Mutating a nanobody against a bacterial pyridoxamine 5'-phosphate oxidase N-terminal domain-containing protein

Target sequence: MPLSPDVRALLEEPNFAHLATLMPDGSPHSAPVWVGVEGDRILIATGDGSLKGKNTKRDPRVSLSVVAMDNPYREAQLRGRVVERRPDPKLEVIDRISRKYTGKEFSMRGNPEQRVVLVIEVERARYTVLPFRHALPKHG

Starting nanobody (VHH) sequence: QVQLVESGGGLVQVGGSLRLSCVVSGSTFSSYPIGWYRQAPGKRREMVADIYSSGYTNYAGSVKGRFTISRDNAKKTSYLQMNNVKPEDTGVYYCRLGWTDRYWGQGTQVTVSS

Computed backbone of the complex, before any changes:
């Protein structure tokens, strides 16, 4: 589906997305991930043998929860499926994603032949800005 | 077929300004990130700036506050405005379309002289 401007902005900014995948027994698993956007599809770079790599190979259904780093009440909820598993053995996609989030190329360069990009087609999306002010933790 | 063509390079004095352009043909432009990279002799190609379809921008620390990336989706063009240039800005500047190393321009030379 086409991404709305608000959802696109949230995904293109360096926010963590929380990816939910299905375990072999059907139970949910969730983990924070980096994301990119290509056209109207979401890119997640991972290892092919990772838990999210294995889970999505067996069952392509996923969801994503995203909040903005600068306003945790600017949020999106997305449902979709992995429609492509694109090899990235030269680490090209993960390097550009890494530069977005950290300013540097991806540092974990072992096993490049196992690197893949999960390409997610979005089927449903909801964008909300909740009217709250966040209390920041105090650190010394 | 996707083609990217950089222009606007040349000789510029330290502290001066230069505007680079990258024209993209043969593909969708508006939904993909555009990046500018540079390469000095004997060094690796390095990221200078990215602009995403939403308008979000990201800059290398060495150019923040001096360079501005922009895009005009109607003209399928990205611009890199280089202000207050320094000798270390000398190099070949490349534009890049998308997430892989598949679509690059030919490069345009920028030389900063004192």

The site on the target included helical residues R8, A9 and E12, loop residues E13 and P14, a strand and turn from G36 to G39, neighbouring L43, and a helix bearing E92, V93, R96, I97, R99 and K100. Numbering runs sequentially along each chain rather than following an antibody scheme, and both chains have an R96. All structures and binding outcomes here were computed predictions, not measurements. Each step mutated the best design so far, called the parent.

1. S54->K replaced a CDR2 serine that lay against target A9 and hydrogen-bonded to target E12 through both backbone and side chain. In this binder, the mutation sharply reduced predicted binding. No reliable pose emerged. Lysine might seem a natural partner for glutamate, but it probably could not reproduce the close fit of a small hydroxyl.

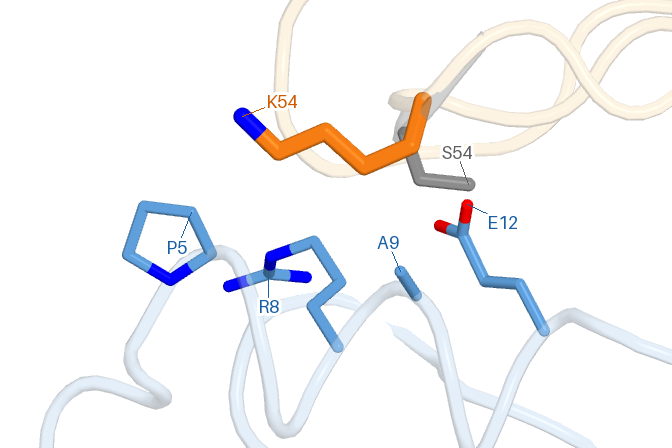
S54->K beside target R8, A9 and E12, with the old side chain gray, the new one orange and target residues blue. Only one of the repeated predictions is pictured each time, with dashes for its possible hydrogen bonds; the text counts only contacts that most of the models share.

2. I34->M/S54->R changed the same serine along with a CDR1 isoleucine that only grazed target R96. The variant showed much poorer predicted binding. Its placement was uncertain, and neither mutation could be blamed alone, although arginine plausibly shared lysine's difficulty.

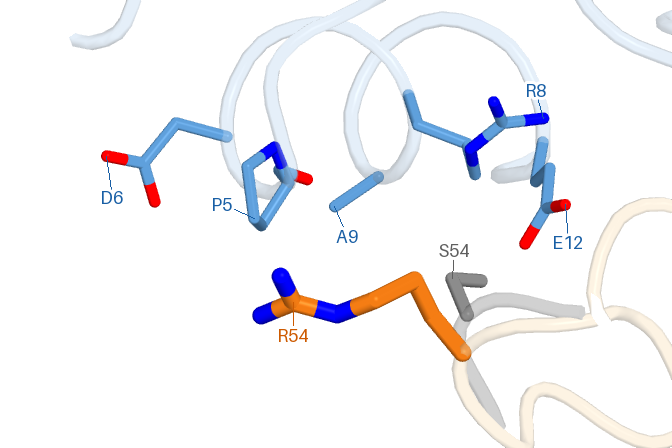
S54->R near target R8, A9 and E12.

3. S54->F put an aromatic ring in place of the serine touching target A9 and E12. In the prediction, the variant looked like a far worse binder than the parent. It had no dependable pose. Since phenylalanine is uncharged, bulk or the missing hydroxyl seemed a better explanation at this position than positive charge.

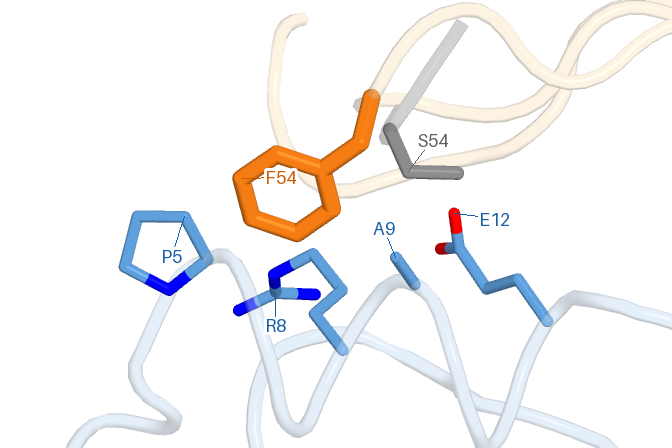
S54->F overlaid on the parent's pose, with target R8, A9 and E12.

4. W99->K exchanged the CDR3 tryptophan that nestled among target G36, V37, E38, L43, V93, R96 and I97 and hydrogen-bonded to the V37 backbone. The change seemed to hurt predicted binding badly. The complex could not be modelled with confidence. A thin, charged chain was probably a poor substitute for a broad ring between strand and helix.

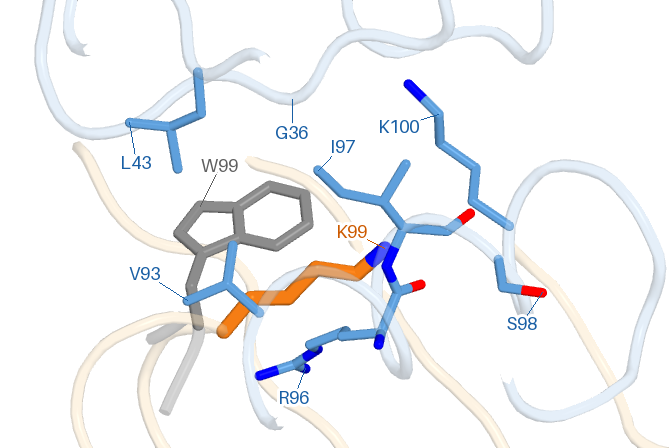
W99->K overlaid on the parent's pose, with target G36, L43, V93, R96 and I97.

5. S31->Y/S54->R altered the CDR1 serine that shared a backbone hydrogen bond with target G39, plus the serine at target E12. With this pair, the binder was predicted to rank far below the parent. No trustworthy contacts were available. Losing S54 could have sufficed, so the tyrosine's own effect remained unknown.

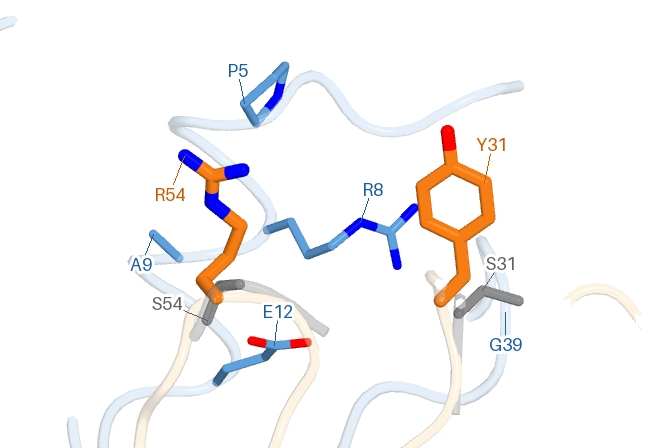
S31->Y/S54->R with target R8, A9, E12 and G39.

6. P33->D replaced a CDR1 proline resting against target R96. Modelling placed the variant far below the parent. No credible pose supported a new salt bridge. Binder D50 already paired with that arginine, and a second carboxylate may have been costly to bury where a nonpolar contact had been.

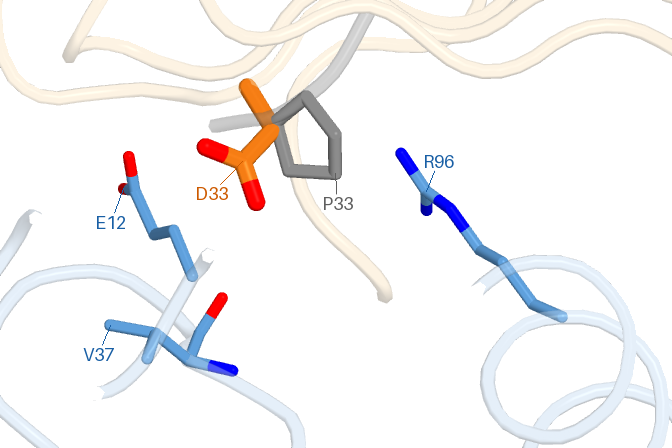
P33->D near target E12, V37 and R96.

7. W99->R substituted arginine for the tryptophan lying between the target's G36 to E38 strand and its V93 and I97. In this binder, the mutation greatly weakened predicted binding. The pose was unresolved. Arginine has a flat end and can donate hydrogen bonds, yet it fared like lysine, suggesting that this patch needed a large, uncharged surface.

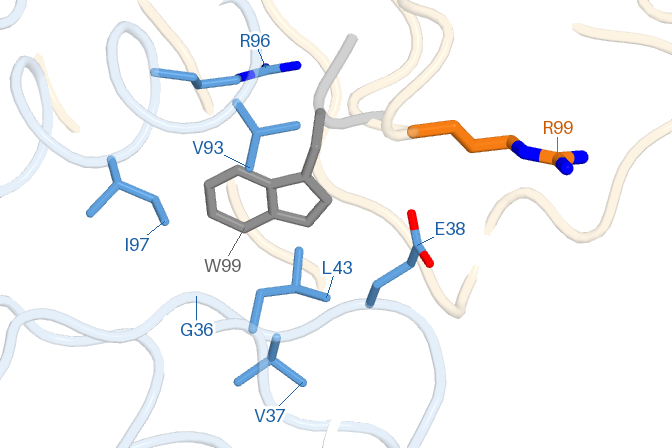
W99->R overlaid on the parent's pose, with target V37, L43, V93 and I97.

8. G98->L/D101->I changed two CDR3 residues: a glycine whose backbone hydrogen-bonded to target R96, and an aspartate close to the like-charged target E92. The variant showed far poorer computed binding. It found no convincing placement. Leucine may have crowded or reshaped the loop, outweighing any relief of repulsion, but the two effects were not separated.

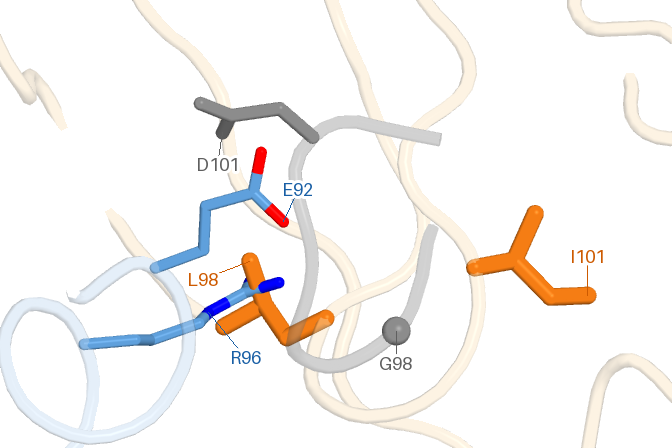
G98->L/D101->I overlaid on the parent's pose, with target E92 and R96.

9. Y52->D replaced the CDR2 tyrosine that leaned on target E12. As modelled, the variant looked like a much worse binder than the parent. Its contacts could not be assigned. Aspartate removed the ring and probably brought a negative charge too near the glutamate.

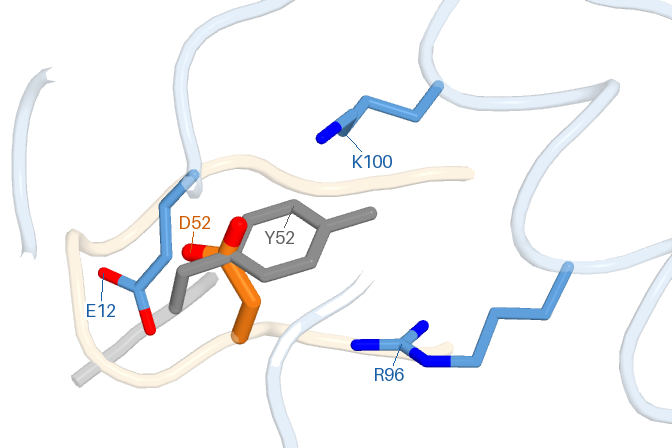
Y52->D near target E12, R96 and K100.

10. P33->I swapped the proline against target R96 for a branched hydrocarbon. The change seemed to help predicted binding, and the variant became the parent. I33 kept the contact, and binder R96 gained a salt bridge with target E92, while binder S31 and Y32 loosened from target G39 and E38. Isoleucine may have suited the arginine's aliphatic stem, which aspartate would not, while letting CDR1 settle differently.

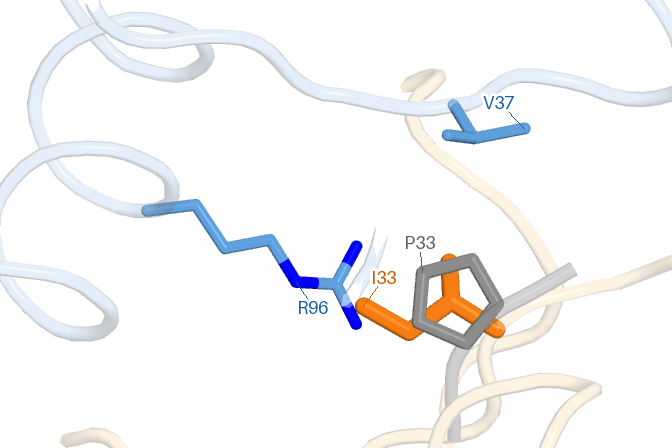
P33->I beside target V37 and R96.

11. D50->S/S53->D changed the CDR2 aspartate salt-bridged to target R96 and a serine that, in the new parent, only brushed target R8 and E12. With these mutations, the binder was expected to rank far below the parent. No firm pose was obtained. Losing the salt bridge, adding an acid near target E12, or both could have been responsible.

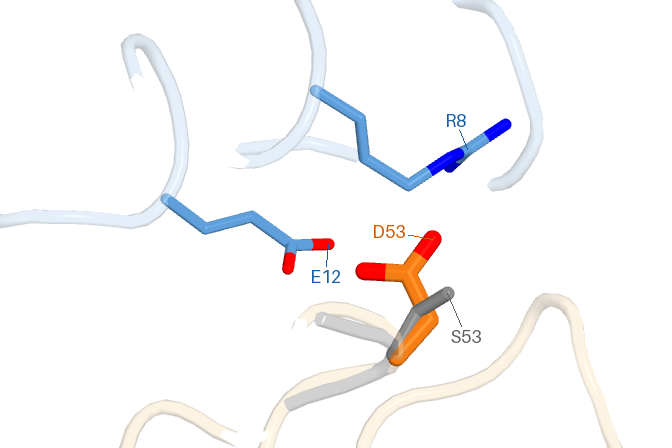
S53->D overlaid on the parent's pose, with target R8 and E12.

12. D50->N/S54->Q put amides in place of the aspartate paired with target R96 and the serine bonded to target E12. The computation put the variant far beneath the parent. Its binding geometry was uncertain. Asparagine kept the shape but not the charge, and glutamine stayed polar but added length, so either could have disturbed a close polar contact.

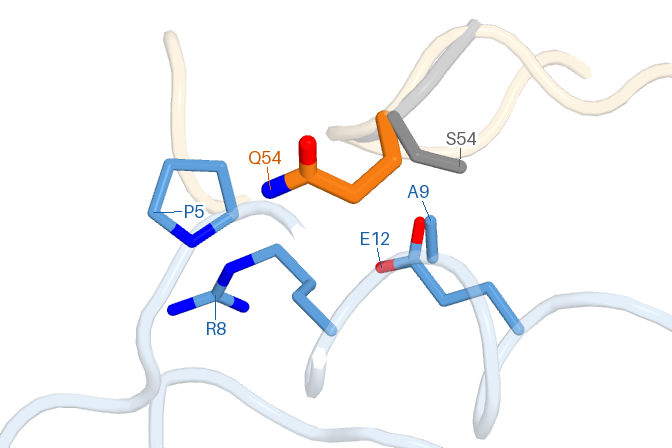
S54->Q overlaid on the parent's pose, with target R8, A9 and E12.

13. S31->T added a methyl group to a serine now barely reaching target R8 and G39. In this binder, the mutation left predicted binding about the same, and it was not kept. T31 packed against both residues, and the binder's S53 backbone hydrogen-bonded to target E12. These extra contacts apparently added little.

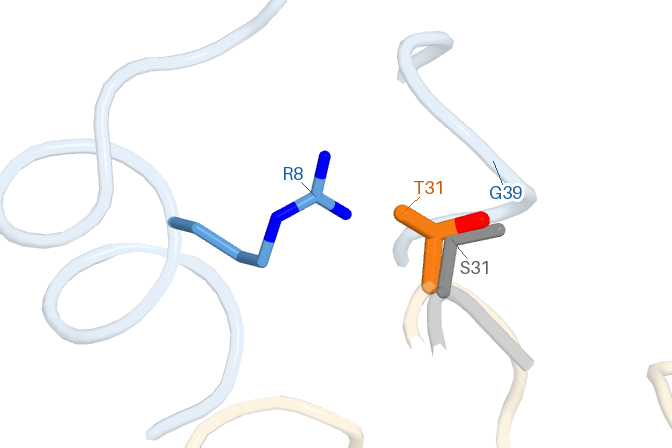
S31->T beside target R8 and G39.

14. S53->R/R96->I replaced the serine skimming target R8 and E12, along with the binder's CDR3 arginine, which paired with target E92 but sat near the like-charged target R96. The variant showed much poorer predicted binding. There was no reliable complex to inspect. The lost salt bridge and a bulky cation beside target R8 were both plausible causes.

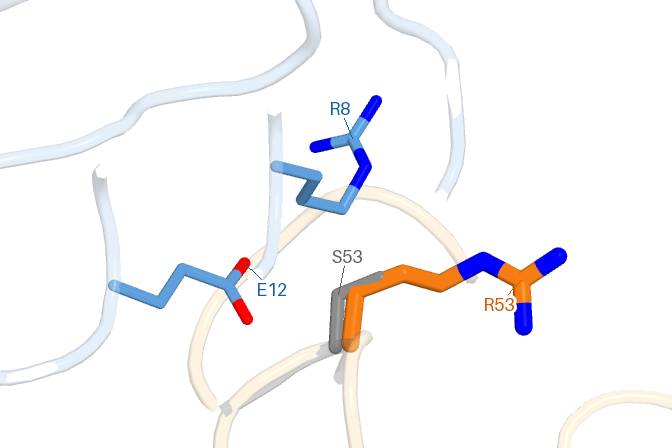
S53->R near target R8 and E12.

15. Y52->W enlarged the ring lying against target E12 and K100. In the model, the variant looked like a far worse binder than the parent. W52 kept both contacts and reached target G36, and binder S53 gained a backbone hydrogen bond to target E12, but binder W99 lost its packing against target V37. The larger ring may have intruded on the space that W99 needed.

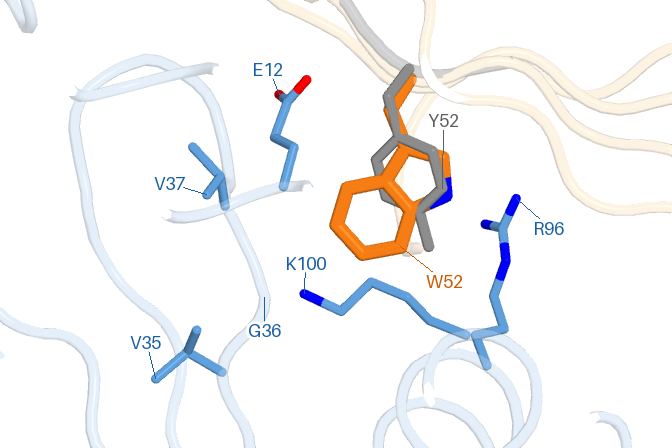
Y52->W among target E12, G36, V37 and K100.

16. S31->T/N58->V changed the serine at the fringe of target R8 and G39, and a CDR2 asparagine hydrogen-bonded to the backbone of target R99. With this pair, the binder was predicted to rank above the parent, and both mutations were carried forward. V58 packed against target R99 and K100. T31 touched target R8 and formed a backbone hydrogen bond with G39, binder Y32 also met G39, and the binder's S53 backbone bonded to target E12. Because S31->T alone had been neutral, valine probably supplied the gain, perhaps by covering the hydrocarbon stems of the two basic residues.

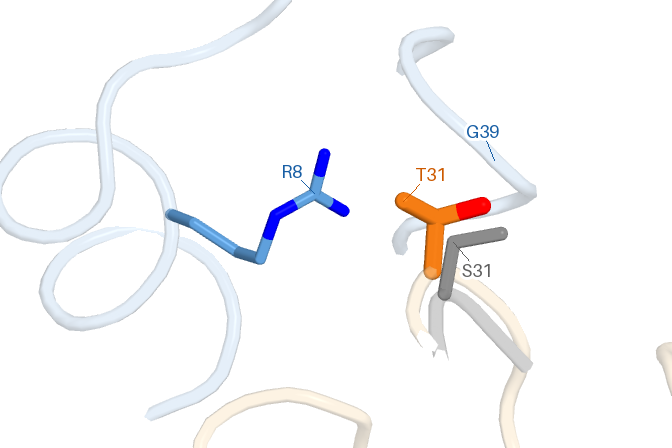
S31->T with target R8 and G39.

17. Y52->H put a smaller ring in place of the tyrosine contacting target E12 and K100. The prediction placed the variant above the parent, which it then replaced. H52 stayed against target E12 and let go of K100, while binder Y32 regained target E38 and binder S53 hydrogen-bonded to target R8. A compact polar ring may have preserved packing without tryptophan's bulk or aspartate's charge.

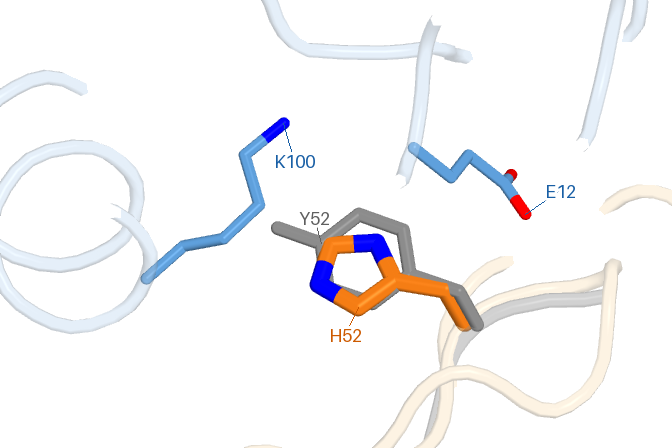
Y52->H beside target E12 and K100.

18. T31->S reverted the threonine that touched target R8 and G39 and bonded to the G39 backbone. The variant came out about level with the parent in predicted binding, so threonine stayed. S31 lost the R8 contact but kept the packing and hydrogen bond at G39. As in step 13, the methyl group appeared to matter little.

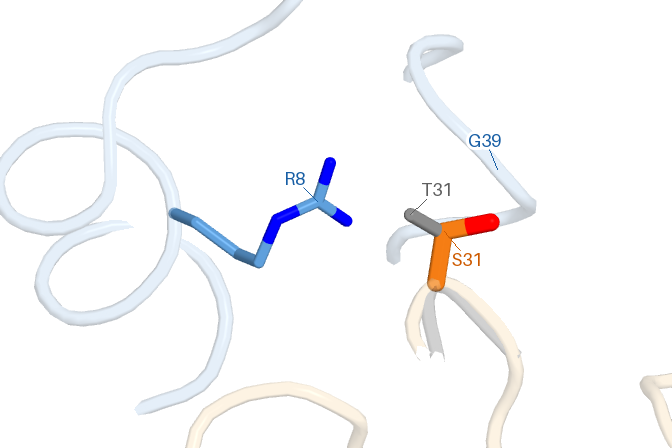
T31->S beside target R8 and G39.

The best design came from step 17 and carried S31->T/P33->I/Y52->H/N58->V. Its predicted binding was far better than that of the starting nanobody, and its interface was modelled with confidence.

Final sequence: QVQLVESGGGLVQVGGSLRLSCVVSGSTFSTYIIGWYRQAPGKRREMVADIHSSGYTVYAGSVKGRFTISRDNAKKTSYLQMNNVKPEDTGVYYCRLGWTDRYWGQGTQVTVSS

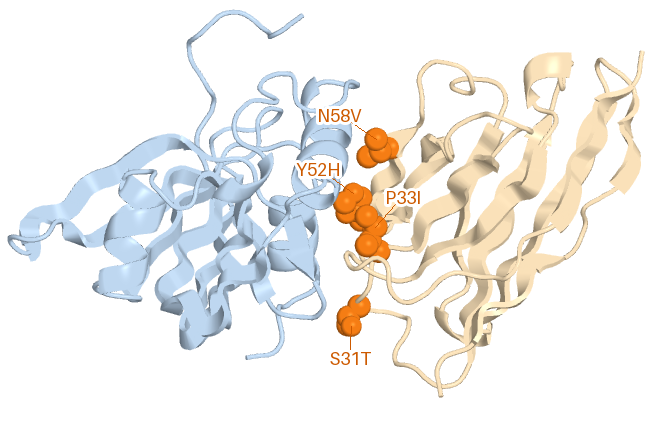
The final complex, with the target pale blue, the binder pale orange and side chains that differ from the start as orange spheres.

Against this target, the predictions favored a binder anchored by W99 between strand and helix, with small hydroxyl residues at positions 53 and 54 bonding to target E12. Target R96 was best surrounded by a nonpolar I33, an acidic D50, a hydrogen bond from framework Y37 and the backbone of G98, while binder R96 paired with target E92. The case for keeping binder D50, S53, R96 and G98 was less direct, since each was changed only alongside another residue. The predictions also favored a compact ring at binder position 52 and, probably, valine at 58 against target R99 and K100, while position 31 accepted serine or threonine. They disfavored larger residues at 54, lysine or arginine at 99, aspartate at 33 or 52, and tryptophan at 52. Although the site was rich in charges, the predicted gains came from modest changes in shape, and every variant that introduced a charged residue fared much worse.